Tuning a nanobody against a DUF1844 protein

The binder covers a mostly helical surface of a DUF1844 domain-containing protein from Alphaproteobacteria, where hydrophobic side chains lie among polar and charged ones. The binder is a nanobody with three variable loops, CDR1 to CDR3. Every structure and outcome here is computed; nothing has been measured.

Target sequence: MSPDSSNEPVDVRLTADEALVLFDLLSRWTEGADVARPTPEMFETSAEPIALVGLLSQLQKQLVAPFERDFAEQVDRARARLMASYGEDFQLGA

Starting nanobody: QVQLVESGGGLVQAGGSLRLSCAASGRTSGKGYMGWFRQAPGKERDIVAAISYLDDVTYYADSVKGRFTISRDNAKNTVYLQMNSLKPEDTAVYYCNAFSPSSPPSGGGDSWGQGTQVTVSS

Predicted starting complex, target first:
């Protein structure tokens, strides 16, 4: 089954902080060298990393912050704000 | 481990056009974009345009939007910058490089090509 342009899109809203952190994470997983990334066993099928790459492409299209000189600092601040809101020890499935 | 050769620069009148080429050889692993950068005398090297490897997503600095177009020919491993409506303010040495936004290329520690001079006269 191939993607079809008639397939209706779903709009998703992220905060600016969420978008920056996700962009950085997905960029490292997809494009980074010598980066810890999920092994295939962490996914049910390859459909899941395919969907993550789709999200990265959309973030690439919408964000300009990655091209600013202080991008790394912006990401660090976004991480700090999210951890302040949810806790540094937050874990999926905990 | 990427070797980069820029070409296509020259002297042109304001309002004119130039097409820059960036021939890349070697592996760009760990880098999600190819970018064009420029450096005018006494200034830092600034990003001008970028294109992602993922889906050819493009970025342009505000100063060049609508005038410059970045493109890539994957078969030739070559990136182009079409520069239209050139202004004297575009005068600089233009460089290409592979980069990741989280680890942008530095002036001292990363490999840069020789660049190509673009001079726009008024």
């Amino acid at each position: 089954m191939s993607p079809d342009s008639s397939n209706e899109p779903v709009d998703v809203r992220l905060t600016a902080d969420e978008a920056l952190v996700l962009f950085d994470l997905l960029s490292r997983w997809t494009e980074g060298a010598d980066v810890a990334r999920p092994t295939p066993e962490m996914f049910e099928t390859s459909a899941e990393p395919i969907a993550l790459v789709g999200l990265l492409s959309q973030l690439q299209k919408q964000l300009v912050a990655p091209f600013e000189r202080d991008f790394a600092e912006q990401v660090d601040r976004a991480r700090a704000r999210l951890m302040a809101s949810y806790g540094e020890d937050f874990q999926l499935g905990a | 481990q990427v070797q980069l050769v820029e070409s296509g620069g020259g002297l042109v009148q304001a309002g004119g056009s130039l097409r820059l080429s960036c021939a890349a050889s070697g592996r760009t692993s760990g880098k999600g974009y190819m970018g064009w950068f420029r450096q005018a005398p006494g200034k830092e090297r600034d990003i001008v345009a970028a294109i992602s490897y993922l889906d050819d997503v493009t970025y342009y600095a505000d100063s060049v939007k609508g005038r410059f177009t970045i493109s890539r020919d994957n078969a030739k491993n070559t990136v182009y910058l079409q520069m239209n409506s050139l202004k004297p303010e575009d005068t600089a040495v233009y460089y290409c490089n592979a980069f990741s936004p989280s680890s942008p290329p530095s002036g001292g520690g990363d490999s840069w090509g020789q660049g190509t001079q673009v001079t726009v006269s008024s």

Residues are numbered sequentially along each chain, not by an antibody scheme. At the start, CDR1 reaches the target's Glu31, CDR2 lies along its helix from Val53 to Lys61, and CDR3 meets its Asp24, Pro66 and Phe71. The binder's Tyr33, Ile47, Tyr59 and Phe99 gather around the target's Phe67, while framework residues Glu44 and Asp46 form salt bridges with the target's Arg69. All mutations are in the binder, and each candidate is built from and compared with the reference, the best design so far.

1. Do phenylalanine in place of Ser29, glutamate in place of Asp55, phenylalanine in place of Tyr59 and threonine in place of Pro101 weaken or strengthen the predicted association? They weaken it greatly, leaving no reliable pose. In the reference, Asp55 hydrogen-bonds to the target's Ser57, Tyr59 rests on its Phe67, and Pro101 on its Pro66 and Phe71. Even conservative changes alter reach or hydrogen bonding, but none can be singled out here.

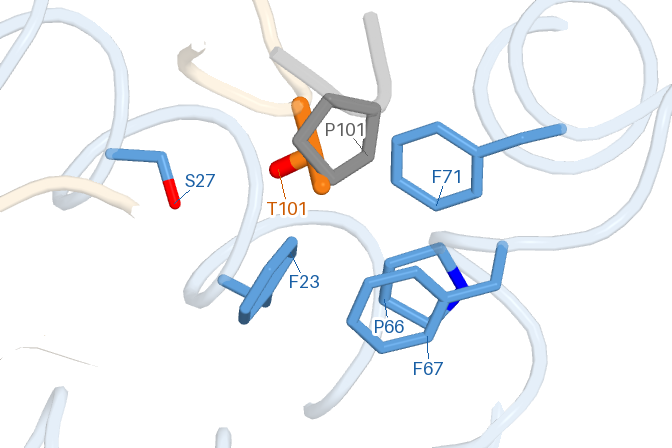
Threonine in place of Pro101 near the target's Pro66 and Phe71, with the old side chain gray, the new one orange and target residues blue. Here and below, any dashes link polar atoms that lie close in one sampled model; the text follows the consensus of the predictions, so the two can differ.

2. Is binding predicted to be tighter or looser with arginine in place of Ala50 and alanine in place of Val57? Much looser, with no dependable placement. Both positions are in CDR2, where Ala50 grazes the target's Phe67 and Val57 leans on its Gln60 and Lys61. Arginine may crowd the ring, while alanine offers less surface for packing.

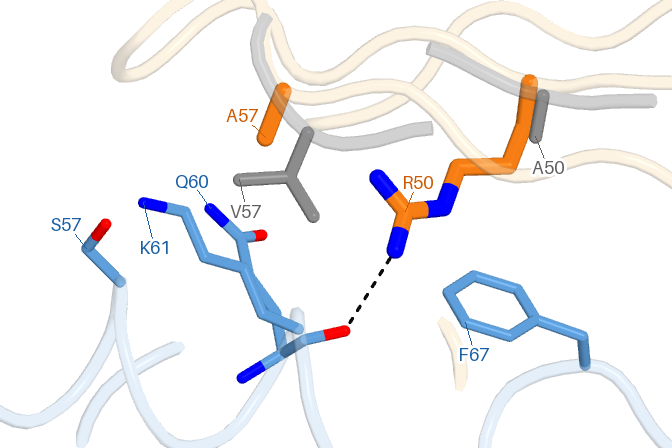
Arginine in place of Ala50 and alanine in place of Val57, with the target's Gln60, Lys61 and Phe67.

3. Would asparagine in place of Tyr33 and threonine in place of Ser102 give the target a stronger predicted partner? No, a far weaker one, whose position is uncertain. Tyr33 in CDR1 covers the target's Gln60 and Phe67, and Ser102 in CDR3 hydrogen-bonds to its Asp24. Losing the ring could matter, as could adding a branch beside the hydroxyl.

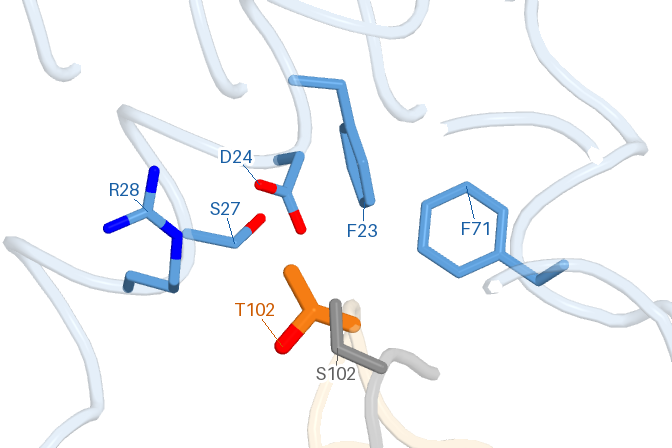
Threonine in place of Ser102, near the target's Asp24, Ser27 and Phe71.

4. Should serine in place of Pro101 and tyrosine in place of Pro105 be a priority for making? Yes, predicted binding rises. Ser101 trades proline's contacts with the target's Pro66 and Phe71 for packing on its Phe23, and hydrogen-bonds to its Glu31 through both backbone and side chain. Proline has neither a backbone NH nor a hydroxyl to offer. Tyr105 lies against the target's Arg69, a good partner for an aromatic ring, where Pro105 made no lasting contact. Either gain may outweigh Tyr33 leaving the target's Gln60. Both CDR3 mutations enter the reference.

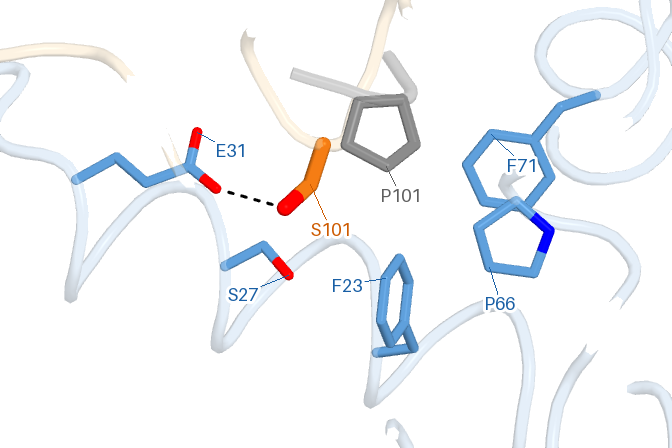
Serine in place of Pro101, with the target's Phe23, Glu31, Pro66 and Phe71.

5. Do phenylalanine in place of Ser29 and asparagine in place of Asp55 bring a gain in affinity? No, they reduce predicted affinity. Ser29 in CDR1 brushes the target's Glu31, whereas Phe29 finds no stable partner. Asn55 keeps the hydrogen bond to the target's Ser57, but the binder's Ser52 loses its bond to the target's Gln60. That loss may contribute, though its cause is unclear.

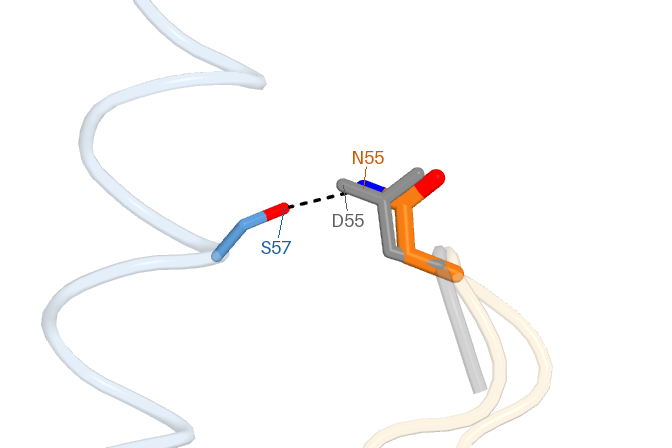
Asparagine in place of Asp55, beside the target's Ser57.

6. Do tyrosine in place of Gly30 and proline in place of Gly32 hurt or help modelled binding? They hurt badly, and no convincing complex forms. Gly30 makes a backbone-to-backbone hydrogen bond with the target's Glu31, which the binder's Gly32 just touches. Glycine permits bends that other residues resist, so CDR1 may be unable to keep its shape.

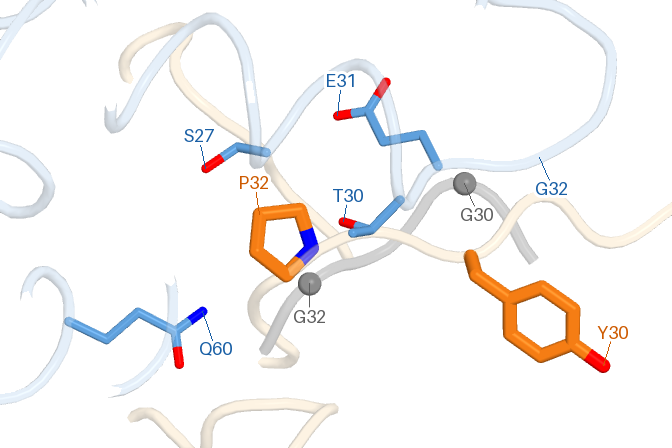
Tyrosine in place of Gly30 and proline in place of Gly32, near the target's Thr30 and Glu31.

7. Is the predicted association weakened or strengthened by serine in place of Tyr59 and aspartate in place of Ser102? Sharply weakened, with no trustworthy pose. Tyr59 spans the target's Val64 and Phe67, a hydrophobic patch that serine is too small to cover. Ser102 now only skims the target's Asp24 and Phe71, and an aspartate there could be repelled by Asp24.

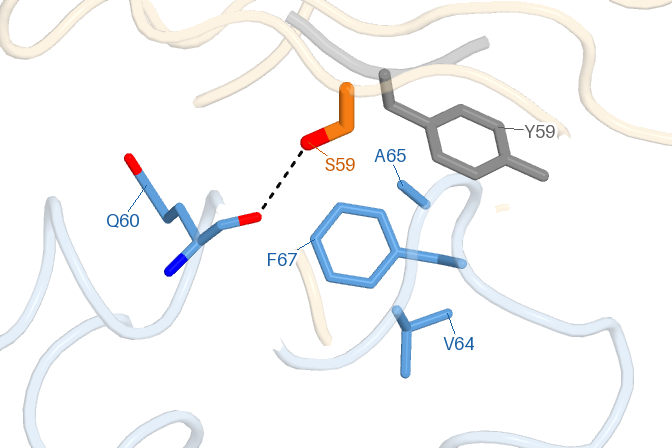
Serine in place of Tyr59, with the target's Val64 and Phe67.

8. Tighter or looser binding with histidine in place of Gly30, leucine in place of Ser52, tryptophan in place of Phe99 and arginine in place of Ser100? Far looser, by prediction. His30 loses the backbone bond to the target's Glu31, and Leu52 touches its Gln60 without serine's hydrogen bond. Trp99 stays on the target's Phe67 and Arg100 packs against its Glu31. Despite new contacts elsewhere, the binder's Leu54 leaves the target's Val53, Leu56 and Ser57, suggesting that the added bulk unseats CDR2.

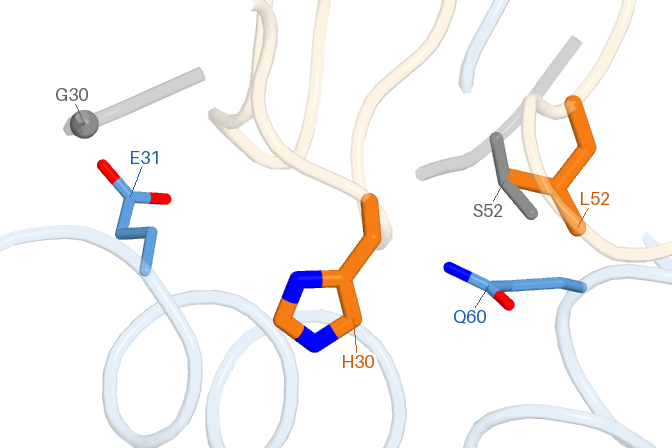
Leucine in place of Ser52 and histidine in place of Gly30, with the target's Gln60 and Glu31.

9. Does the target get a stronger partner with serine in place of Gly30 and tyrosine in place of Phe99? No, a much weaker one is predicted. Ser30 loses the backbone bond to the target's Glu31, and Tyr99 hardly reaches its Phe67. The binder's Lys31 and Tyr33 gain contacts, but Ser101 lets go of the target's Phe23 and Glu31. Small additions seem able to disturb a neighbouring anchor.

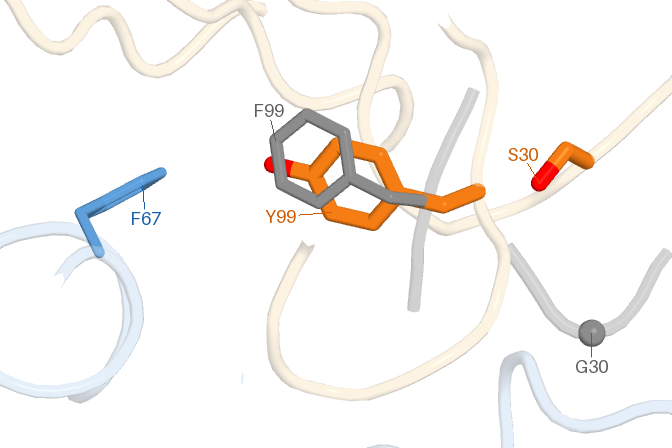
Serine in place of Gly30 and tyrosine in place of Phe99, with the target's Phe67 and the old binder laid onto the new pose.

10. Is a candidate with tyrosine in place of Asp55, proline in place of Val57, leucine in place of Tyr59 and valine in place of Ser102 worth prioritizing? No, predicted binding falls steeply and the pose is unresolved. The CDR2 mutations replace residues touching the target's Ser57, Gln60, Lys61, Val64 and Phe67, and proline may distort the backbone. Valine also offers no hydrogen bond to the target's Asp24.

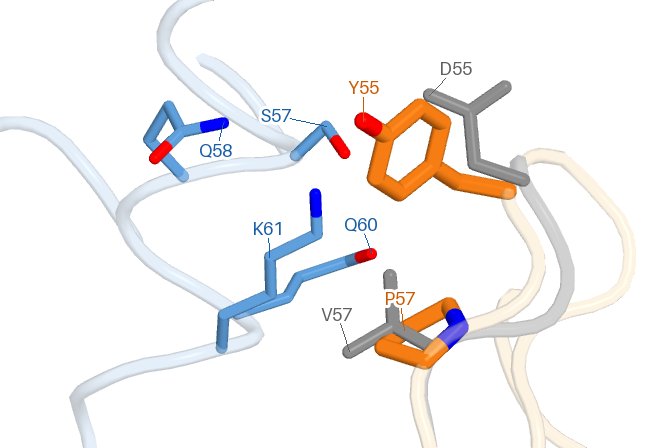
Tyrosine in place of Asp55 and proline in place of Val57, laid onto the earlier pose near the target's Ser57, Gln60 and Lys61.

11. Does affinity gain from lysine in place of Gly32 and asparagine in place of Ser52? No, predicted affinity drops heavily, with no credible placement. Lysine could in principle pair with the target's Glu31, but there may be no room for it. Asparagine is polar, yet may be too long to reproduce the bond from Ser52 to the target's Gln60.

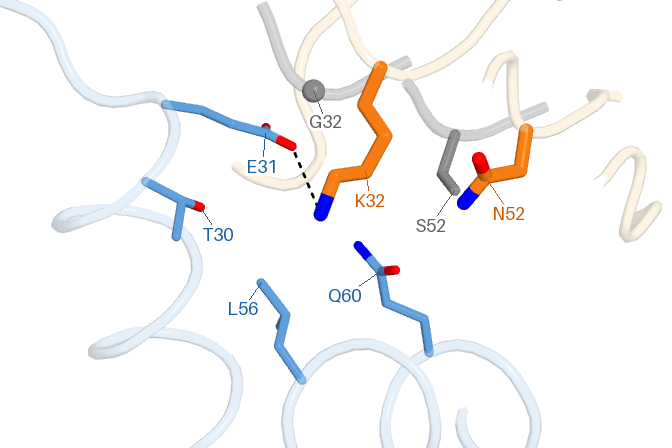
Lysine in place of Gly32 and asparagine in place of Ser52, with the target's Glu31 and Gln60.

12. Do histidine in place of Tyr33, asparagine in place of Asp55, threonine in place of Val57 and asparagine in place of Ser102 hurt or help? They help predicted binding. His33 keeps a ring on the target's Phe67. Asn55 bonds to both the side chain and backbone of the target's Ser57 and meets its Lys61, although Thr57 packs less than valine did. Asn102 hydrogen-bonds to the target's Asp24 and rests on its Ser27 and Phe71. These amides, able to both donate and accept hydrogen bonds, may offset the loss of Gly30's bond to the target's Glu31. Asn55 also appears in candidate 5, so context evidently matters. All four mutations are carried forward.

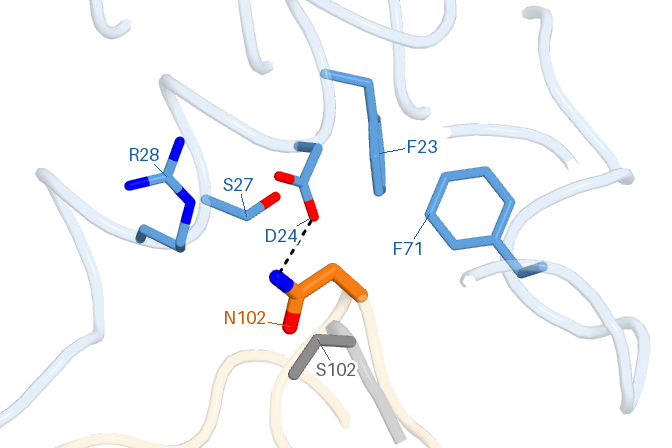
Asparagine in place of Ser102, with the target's Asp24, Ser27 and Phe71.

13. Do leucine in place of Tyr53 and asparagine in place of Ser100 weaken or strengthen the association? They strengthen it in the prediction. Neither tyrosine nor leucine at position 53 in CDR2 holds a contact with the target, and position 100 in CDR3 only grazes the target's Glu31 before and after. The contacts do not explain the gain. Both mutations join the reference.

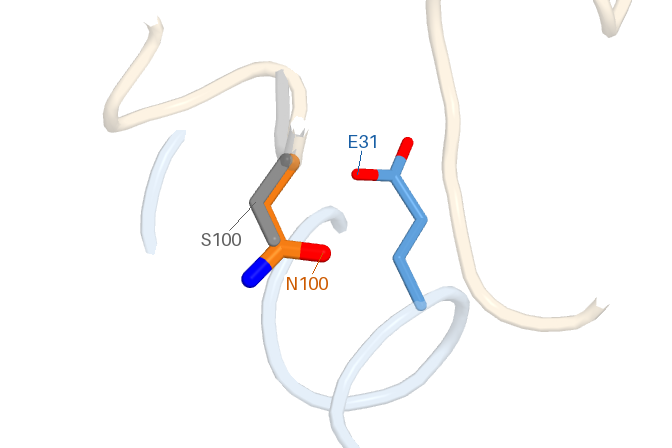
Asparagine in place of Ser100, near the target's Glu31.

14. Is binding tighter or looser after leucine in place of Tyr59 and isoleucine in place of Pro104? Much looser, as modelled. Both new residues touch the target's Phe67, but position 59 loses the target's Val64 and position 104 its Pro66. The binder's Phe99 also leaves the target's Phe67, and Ser101 its Phe23. Hydrophobicity alone seems insufficient: tyrosine's reach and proline's stiffness may both matter.

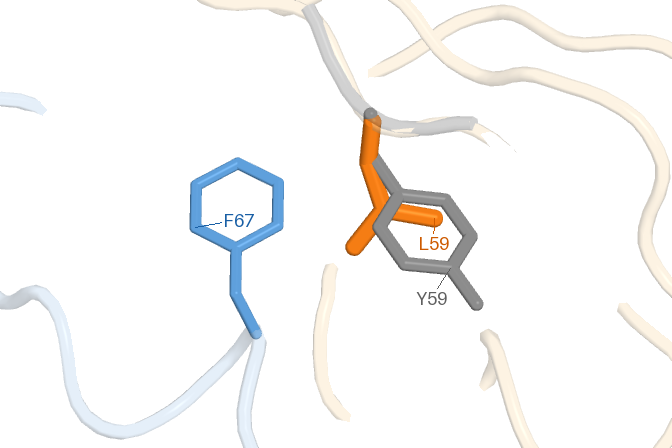
Leucine in place of Tyr59 beside the target's Phe67, with the old binder laid onto the new pose.

15. Would tyrosine in place of Ser52 and tryptophan in place of Leu54 make a stronger partner for the target? No, a far weaker one is expected. Tyr52 packs against the target's Gln60 and Phe67 but gives up the hydrogen bond, and Trp54 covers its Val53, Leu56 and Gln60. The binder shifts: Asn55 swaps its bond to the target's Ser57 backbone for one to Gln60, and Phe99 and Ser101 lose their packing. The large rings probably push it out of register.

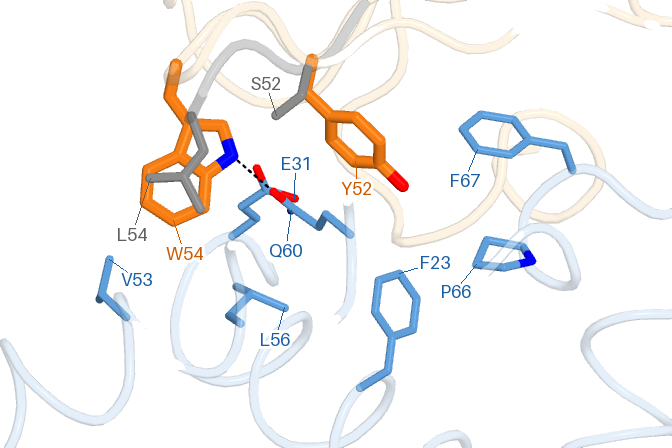
Tryptophan in place of Leu54 and tyrosine in place of Ser52, with the target's Val53, Leu56, Gln60 and Phe67.

16. Should histidine in place of Asn55 and arginine in place of Asn100 be prioritized? No, computed binding falls a long way. His55 touches the target's Ser57 without asparagine's hydrogen bonds, and Arg100 only skims its Glu31 despite the opposite charges. Ser52 loses its bond to the target's Gln60, and Leu54 slips off its Leu56 and Ser57, so these CDR2 contacts appear to depend on one another.

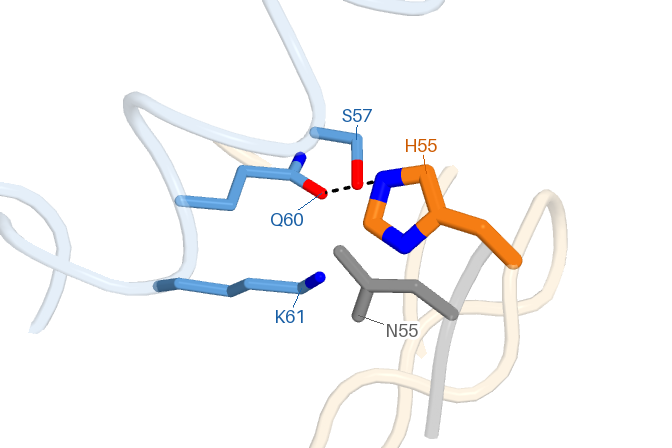
Histidine in place of Asn55, with the target's Ser57, Gln60 and Lys61.

17. Are glutamate in place of Gly32 and valine in place of Tyr59 gain-of-affinity mutations? No, together they cut predicted affinity severely and leave the pose in doubt. Glutamate brings a negative charge near the target's Glu31, and valine is probably too short to bridge its Val64 and Phe67.

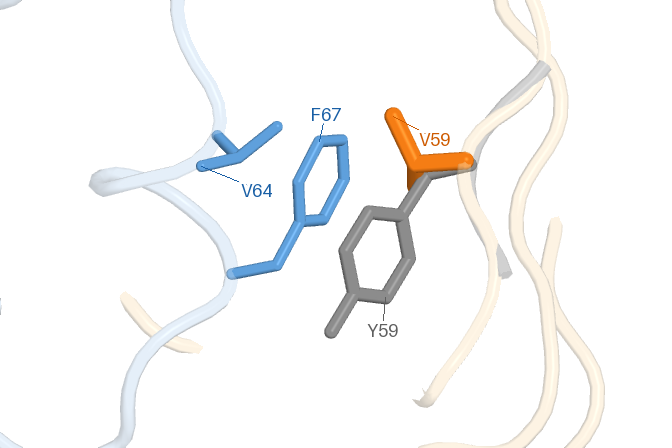
Valine in place of Tyr59, laid onto the earlier pose beside the target's Val64 and Phe67.

18. Do serine in place of Leu54 and arginine in place of Phe99 hurt or help the binder? They hurt predicted binding greatly. Ser54 abandons the target's Val53, Leu56 and Ser57, while Arg99 leaves its Phe67 and just brushes Pro66. The binder moves, gaining CDR1 bonds to the target's Glu31 but losing framework contacts with its Arg69, including Asp46's salt bridge. The replaced hydrophobic residues may help fix the whole orientation.

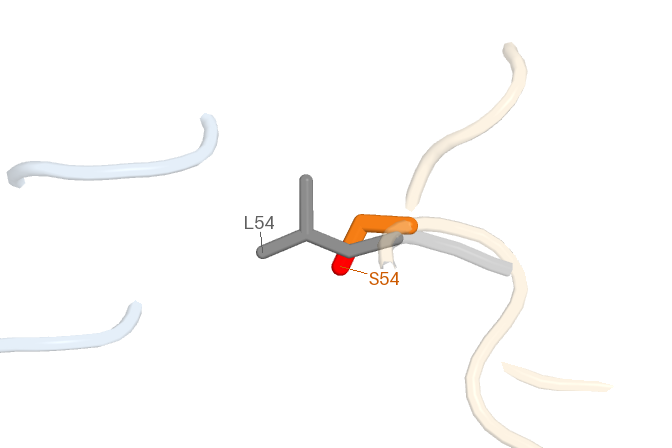
Serine in place of Leu54, with the old binder laid onto the new pose and no target residue close enough to draw.

19. Do tyrosine in place of His33 and glycine in place of Asn102 weaken or strengthen the modelled association? They weaken it. The restored tyrosine adds the target's Gln60 to its contact with Phe67. Glycine, however, loses the hydrogen bond to the target's Asp24 and the packing on its Ser27, and only grazes its Pro66 and Phe71. The missing amide is the likelier cause, though the pair is not separated.

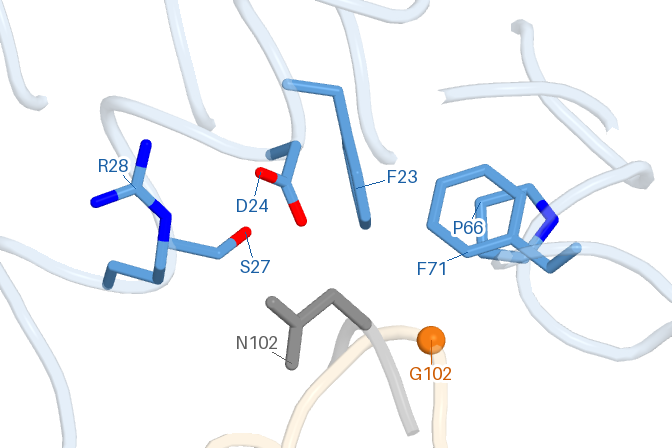
Glycine in place of Asn102, with the target's Asp24, Ser27, Pro66 and Phe71.

The best design is candidate 13, which includes the mutations of candidates 4 and 12. It is predicted to bind far better than the start, with a confidently modelled interface.

Final nanobody: QVQLVESGGGLVQAGGSLRLSCAASGRTSGKGHMGWFRQAPGKERDIVAAISLLNDTTYYADSVKGRFTISRDNAKNTVYLQMNSLKPEDTAVYYCNAFNSNSPYSGGGDSWGQGTQVTVSS

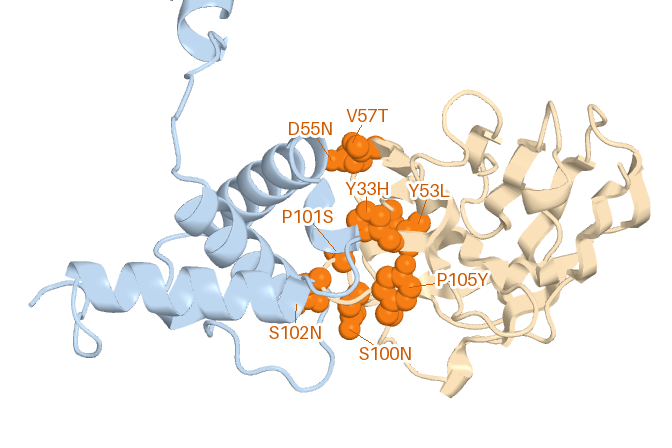
The final complex, with the target pale blue, the binder pale orange and side chains that differ from the start as orange spheres.

Because mutations always come in groups, preferences at single positions are inferences. The predictions favor enclosing the target's Phe67 with rings at binder positions 33, 59, 99 and 104, backed by Ile47 and a small Ala50, with Tyr59 also reaching the target's Val64. Along the target's helix, they favor Leu54 against Val53 and Leu56, a small Ser52 bonding to Gln60, and Asn55 bonding to Ser57. In CDR3, they favor compact hydrogen-bond donors, Ser101 for the target's Glu31 and Asn102 for its Asp24. The target's Arg69 is served by acidic Glu44 and Asp46 and aromatic Tyr105. They disfavor replacing the binder's Gly30, Gly32, Tyr59 or Phe99, adding bulk at positions 50 and 52, exchanging Leu54 for something much larger or smaller, and placing acids near the target's Asp24 or Glu31.